The target was a protein containing a peptidase S24/S26A/S26B/S26C domain, and the sequence used may represent only that domain. The site lay across several strands and their adjoining loops, a largely hydrophobic surface that also included basic side chains. The binder was a nanobody of 117 residues.

Target sequence: MRLQLPLFAVAVHGPSMAPTLRTGDALVVHRTRRVRTGDVVVATFRSRPGLLVVKRALREQDGGWWIQGDNEFVTDDSRAFGVADVLGRVVFRYWPRPGKLG

Starting nanobody: QLQLVESGGGLVQAGGSMRLSCAASGSIIGSVMGWHRQAPGKQRELVAVIFGETANYSDSVKGRFTISRDNTKNTVYLQMNSLKVEDTAVYYCARWDVDIDSLKLYWGQGTQVTVSS

Modelled complex:
Amino acid sequence: MRLQLPLFAVAVHGPSMAPTLRTGDALVVHRTRRVRTGDVVVATFRSRPGLLVVKRALREQDGGWWIQGDNEFVTDDSRAFGVADVLGRVVFRYWPRPGKLG
Amino acid sequence: QLQLVESGGGLVQAGGSMRLSCAASGSIIGSVMGWHRQAPGKQRELVAVIFGETANYSDSVKGRFTISRDNTKNTVYLQMNSLKVEDTAVYYCARWDVDIDSLKLYWGQGTQVTVSS
């Protein structure tokens, strides 16, 4: 029996995940808090509630995650805002070029 | 064996309208559904995609084509308006399913759309 995953869509805004993801990419996200180091995640910083971000999960910290963008020139991630709470794991880009993430 | 069956193609005059259907043999809830097309001598190109209530369109069809779905009939539609000769192609339904640690891609057989001037 195949289980239905709880999935939702997110649009990428901003340069922080370049070159992995770019503004306008549409993503399928698996709603889960169970992620691993190296996963691309949708999260919210504890210091900035209500703002959803897409970043890479680097390590668990304080019951949440230290997350950073793939773009080394953009530091608007845990380096600026601290620990984030993960809402889901990005599993698939479906637009503009469908495929698994790199 | 999951199946996708396209229908609704045919011959239409430029400026006309046509609606394609893609019937899936199982539930489309949670799937990404899309339409690709392949014109003679060209590579297959993604035209429109839908996930949940969110749709995206290529620049060549934006404003003219509308993708929609009916989850109770497990069917995805492509409404094509203001058709142009360059829309002539075989149109393929595509389905992506996310499963544990995998991404599965399914294709329909295709349906021919021919736009005459």

All structures were predicted, and every binding outcome was computed from them rather than measured. Residues are numbered sequentially along each chain, not by an antibody scheme. Each trial altered the parent sequence, meaning the best binder up to that point.

## Trial 1: T54V

T54V was predicted to leave affinity about the same. Threonine and the similarly sized valine both only grazed target Y94 from this CDR2 position, suggesting that the hydroxyl group contributed little. The parent sequence was retained.

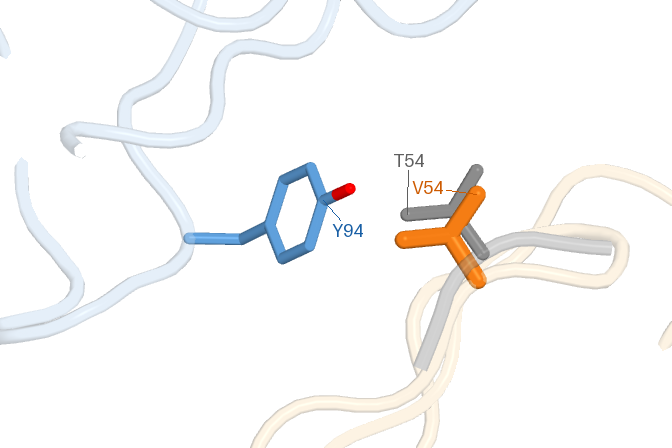
T54V is shown with the old side chain in gray, the new one in orange and target Y94 in blue. Throughout, dashed lines are the polar contacts of just the one model drawn; the description keeps to bonds found in a majority of the models.

## Trial 2: S58D+W96L+V98F

The binder received S58D+W96L+V98F, and the outcome was a large decline in predicted binding. In the parent's CDR3, W96 had rested against target F92 and P98, and V98 against target V91 and F92, while S58 in CDR2 brushed target W95. The variant could not be placed reliably on the target, so no contacts were available to apportion the loss.

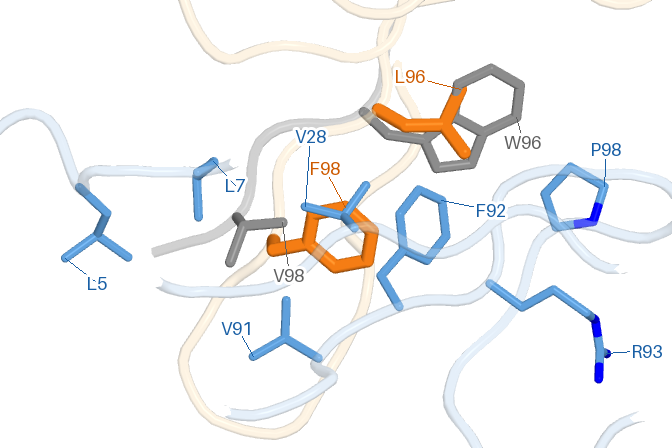
V98F and W96L are overlaid on the parent's pose, near target V91, F92 and P98.

## Trial 3: V32I+L103V

The V32I+L103V variant was expected to bind about as well as its parent and was not kept. In CDR1, isoleucine preserved the contacts of V32 with target F92 and Y94. In CDR3, the shorter V103 still reached target F92 but not K100. Binder I100 gained target H30, while F51 lost target L7 and V98 lost target V91, shifts that apparently had little net effect.

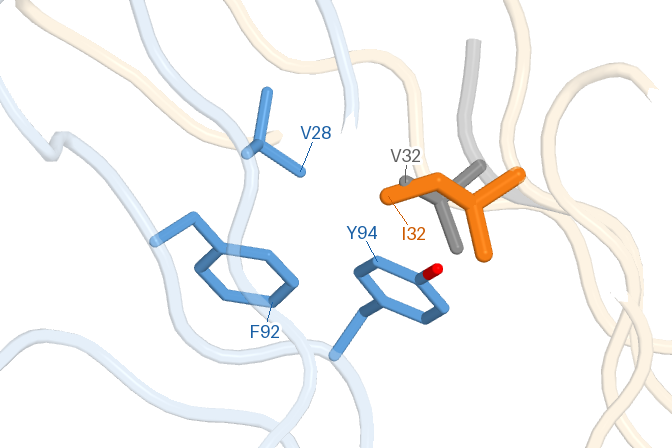
V32I is shown with target V28, F92 and Y94.

## Trial 4: N56H

The binder was altered by N56H, and its modelled grip tightened. Asparagine at this CDR2 position had contacted only target W95. Histidine also lay against target A26 and Y94 and formed a hydrogen bond to Y94. Its flat, polar ring probably suited this aromatic patch by offering more packing surface. The variant became the parent sequence.

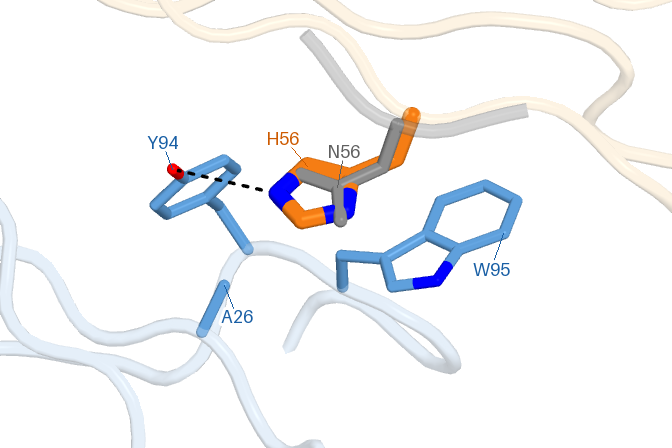
N56H is shown with target A26, Y94 and W95.

## Trial 5: Y57A+I100P+L103F

Y57A+I100P+L103F was predicted to enhance affinity. Binder position 57 remained marginal to target W95. In CDR3, P100 kept the backbone hydrogen bond to target R89 but leaned on target H30 instead of L5, and F103 preserved leucine's contacts with target F92 and K100. Binder D101 gained a salt bridge to target R89, although H56 lost its hydrogen bond.

Proline may have stiffened the loop, and phenylalanine may have fitted its aromatic neighbor better, but neither effect was isolated. All three substitutions were carried forward.

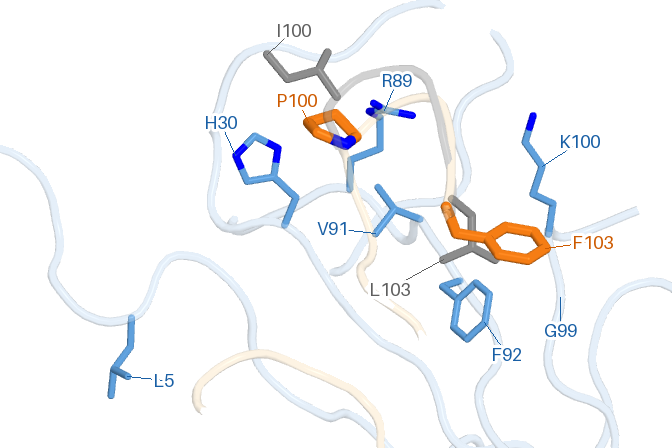
I100P and L103F are shown with target L5, H30, R89, F92 and K100.

## Trial 6: F103G

The substitution F103G brought a decline in computed binding. Glycine, lacking a side chain, gave up the contacts with target F92 and K100. Binder V98 also lost target V91, and both P100 and D101 lost their bonds to target R89. The ring therefore seemed to help seat the surrounding loop, and F103 was retained.

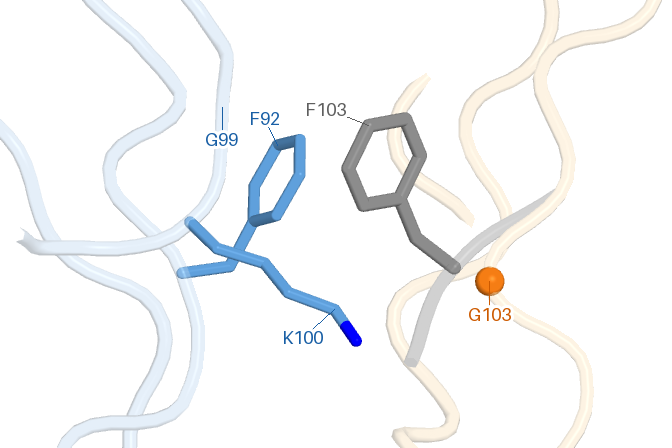
F103G is shown with target F92, G99 and K100.

## Trial 7: S58F+W96I

The S58F+W96I variant was expected to be far less able to bind. It yielded no dependable binding orientation. Isoleucine may have been a poor replacement for the broad ring of W96 against target F92 and P98, but added bulk at binder position 58, beside target W95, could also have contributed.

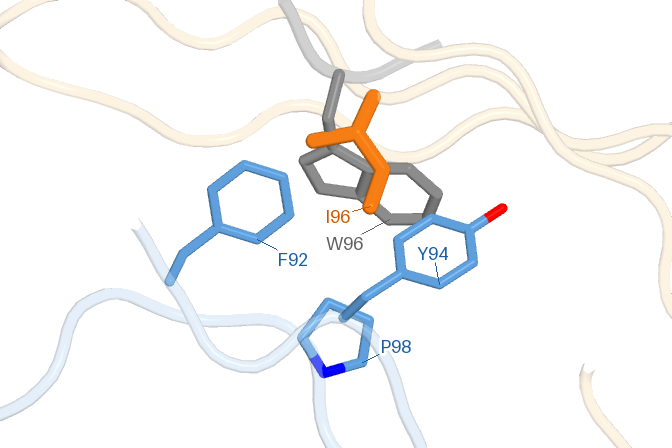
W96I is shown with target F92, Y94 and P98.

## Trial 8: T54M+W96V

With T54M+W96V, the binder's modelled grip loosened greatly. T54 had only skimmed target A9 and Y94, whereas W96 had packed against target F92 and P98. Shrinking the tryptophan was thus a plausible cause, although the variant's placement was too uncertain to separate the substitutions.

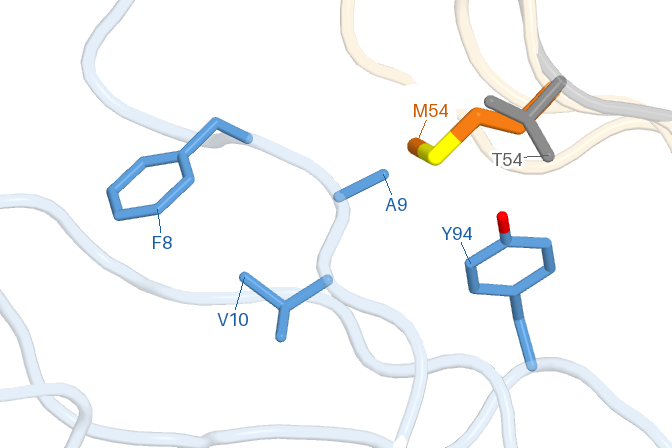
T54M is overlaid on the parent's pose, near target F8, A9, V10 and Y94.

## Trial 9: V49A+A57Y

V49A+A57Y was predicted to diminish affinity sharply. In CDR2, V49 had contacted target Y94 and W95, but alanine reached only W95. The restored Y57 stayed peripheral, and binder H56 regained its hydrogen bond to target Y94, which evidently did not compensate. Lost hydrophobic packing at position 49 was the likelier explanation, though it was not tested alone.

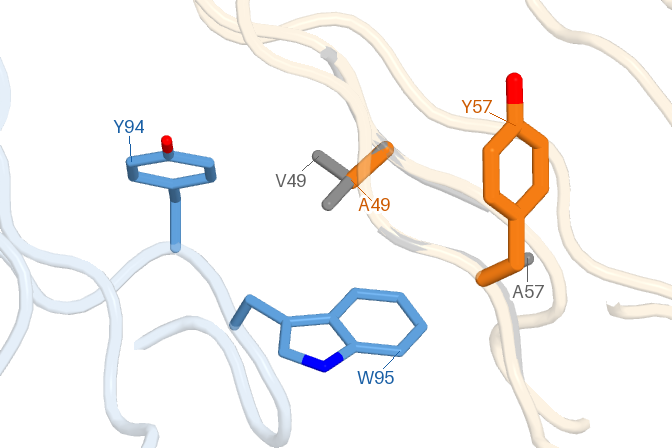
V49A and A57Y are shown with target Y94 and W95.

## Trial 10: T54V+D99Y

The binder received T54V+D99Y, and predicted binding improved. In CDR3, D99 had scarcely met target V91. Tyrosine instead lay against target R2 and made a backbone hydrogen bond to target K100, as binder S102 now did too. Aromatic rings often pack well against arginine.

Position 54 remained at the fringe of target A9 and Y94, and T54V alone had been neutral in an earlier parent, so D99Y probably supplied the gain. Both substitutions entered the parent sequence.

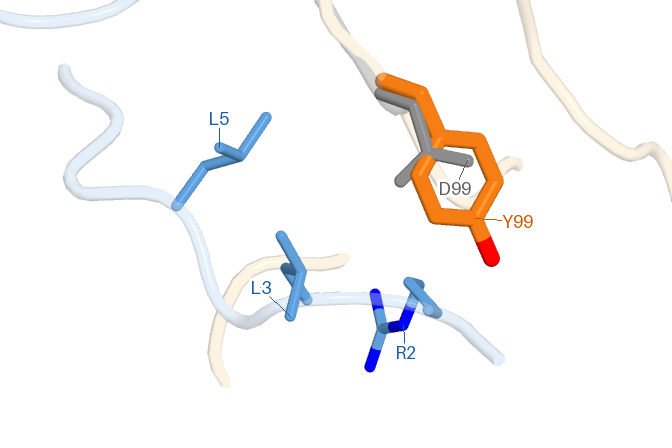
D99Y is shown with target R2, L3 and L5.

## Trial 11: V32E+F51W+W96Y

The V32E+F51W+W96Y variant was expected to bind far more weakly. No trustworthy model of the complex emerged. Glutamate introduced charge where V32 had met target F92 and Y94, tryptophan enlarged F51 where it had fitted among target L7, F8, A9, V28 and Y94, and tyrosine reduced the ring at position 96. Any of these could have disrupted hydrophobic packing.

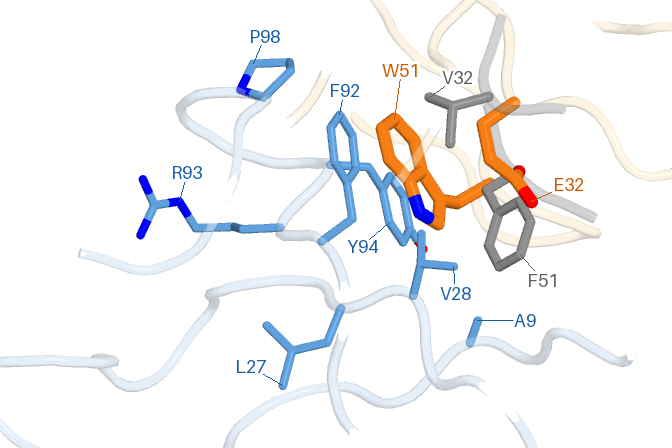
F51W and V32E are overlaid on the parent's pose, near target A9, V28, F92 and Y94.

## Trial 12: W96R

The binder was altered by W96R alone, and its modelled grip loosened greatly. Arginine still touched target F92 but lost P98, and the binder shifted on the target. Binder V32 lost target F92, V98 lost target V91, and Y99 lost its hydrogen bond to target K100. The tryptophan appeared to anchor the wider interface in a way that a flexible, charged side chain could not.

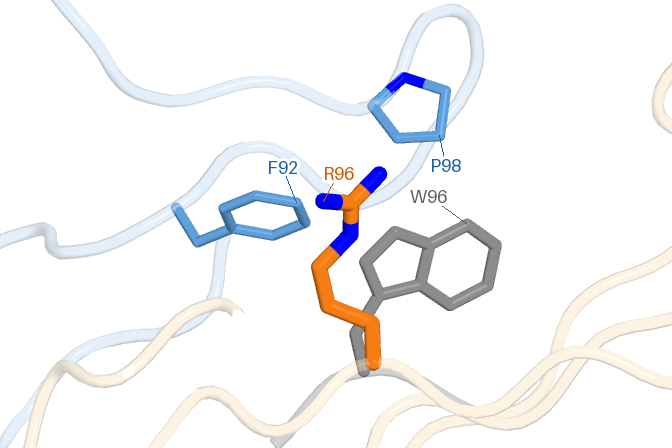
W96R is shown with target F92 and P98.

## Trial 13: S58Y+W96R

S58Y+W96R was predicted to reduce affinity severely. Replacing the binder's small serine beside target W95 with tyrosine did not rescue W96R, and this time no reliable arrangement was found. Because W96R was so damaging alone, the result said little about position 58.

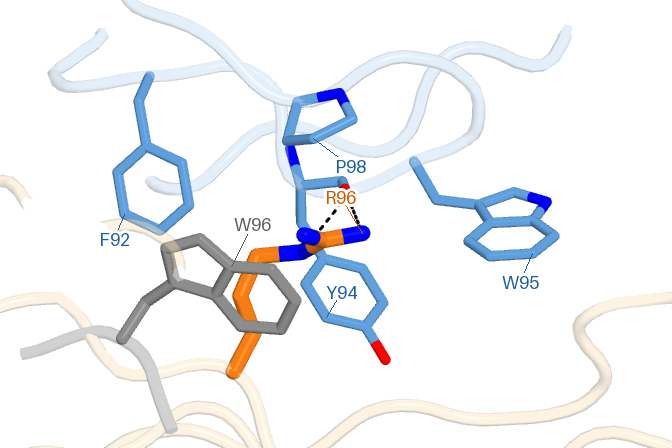
W96R is shown with target F92, Y94, W95 and P98.

## Trial 14: F51L+F103W

The substitutions F51L+F103W produced a decline in computed binding. Leucine kept target Y94 but lost the contacts of F51 with target L7, F8, A9 and V28. W103 added target G99 to F92 and K100, and binder P100 picked up target H30. However, binder V32 lost target F92, V98 lost target V91, and Y99 lost its backbone hydrogen bond. Reduced coverage at position 51 may have outweighed the gains, or the larger ring at 103 may have disturbed CDR3.

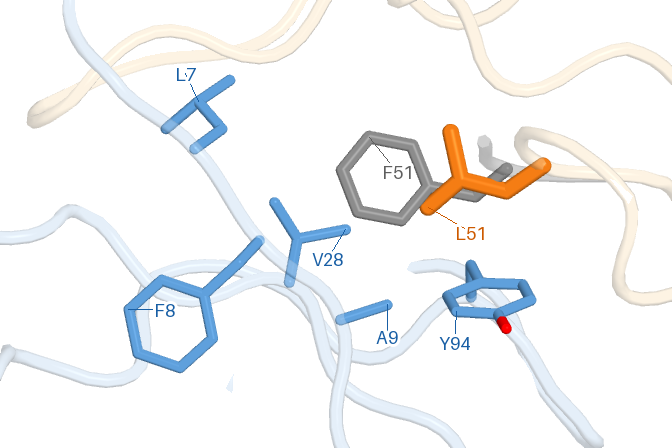
F51L is shown with target L7, F8, A9, V28 and Y94.

## Trial 15: S58W+D101E

The S58W+D101E variant was expected to be much less able to bind. W58 gained packing against target W95 and P96, and E101 preserved the salt bridge to target R89, but binder Y99 and S102 both lost their backbone hydrogen bonds to target K100. Either larger side chain might have displaced CDR3, although the contacts did not fully explain so large a loss.

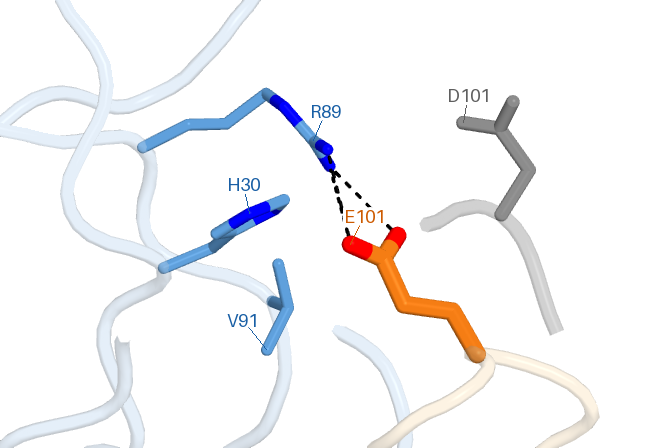
D101E is shown near target H30, R89 and V91, with the parent overlaid on the variant's pose.

## Trial 16: R95T

With R95T, the binder's modelled grip slackened greatly. This CDR3 arginine had lain near the like-charged target R2 in the starting design, but here neither it nor threonine made a persistent target contact. Nevertheless, binder Y99 lost its hydrogen bond to target K100, and P100 lost both its packing against target L5 and its hydrogen bond to target R89. R95 may have supported the loop's shape from within the nanobody.

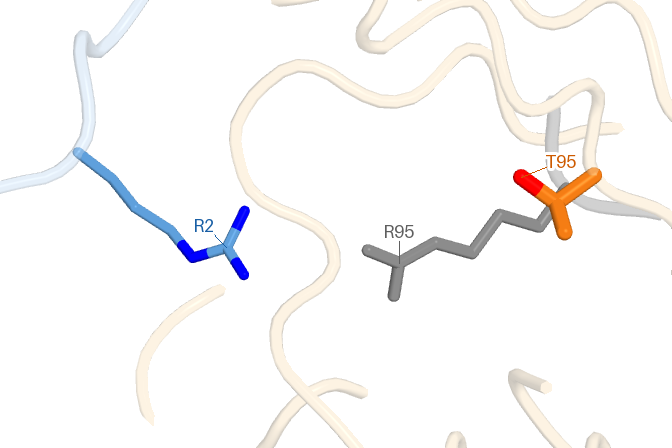
R95T is shown with target R2.

## The resulting design

The best design came from trial 10. It carried T54V+N56H+Y57A+D99Y+I100P+L103F, had a confidently modelled interface, and ranked far above the start in predicted binding.

Final nanobody: QLQLVESGGGLVQAGGSMRLSCAASGSIIGSVMGWHRQAPGKQRELVAVIFGEVAHASDSVKGRFTISRDNTKNTVYLQMNSLKVEDTAVYYCARWDVYPDSFKLYWGQGTQVTVSS

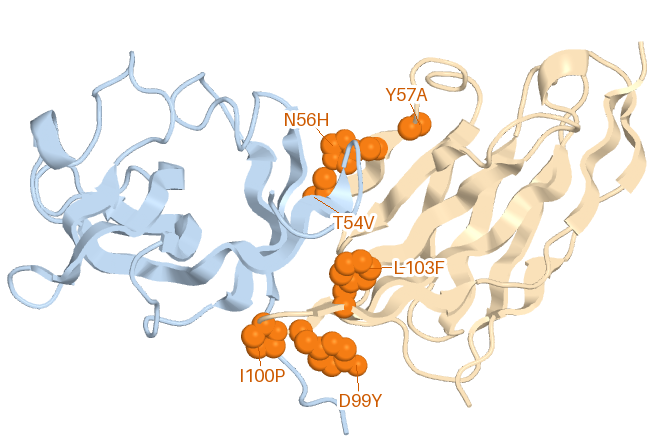
The final complex is shown with the target in pale blue, the binder in pale orange and side chains that differ from the start as orange spheres.

The predictions favored a binder that covered the target's aromatic F92, Y94 and W95. Around F92, this meant tryptophan at binder position 96, phenylalanine at 103 and compact hydrophobic residues at 32 and 98. Around Y94 and W95, it meant valine at 49, phenylalanine at 51 and histidine at 56, with framework L46 alongside. The target's basic residues were best met by the CDR3 stretch of Y99, P100, D101 and S102, which supplied a ring against R2, a salt bridge to R89 and backbone hydrogen bonds to R89 and K100.

The predictions disfavored replacing binder W96, removing the side chain at 103, or exchanging R95 for threonine despite its lack of direct contact. On the weaker evidence of combined substitutions, they also argued against smaller residues at 49 and 51, charge at 32, bulk at 58 and a longer acidic side chain at 101.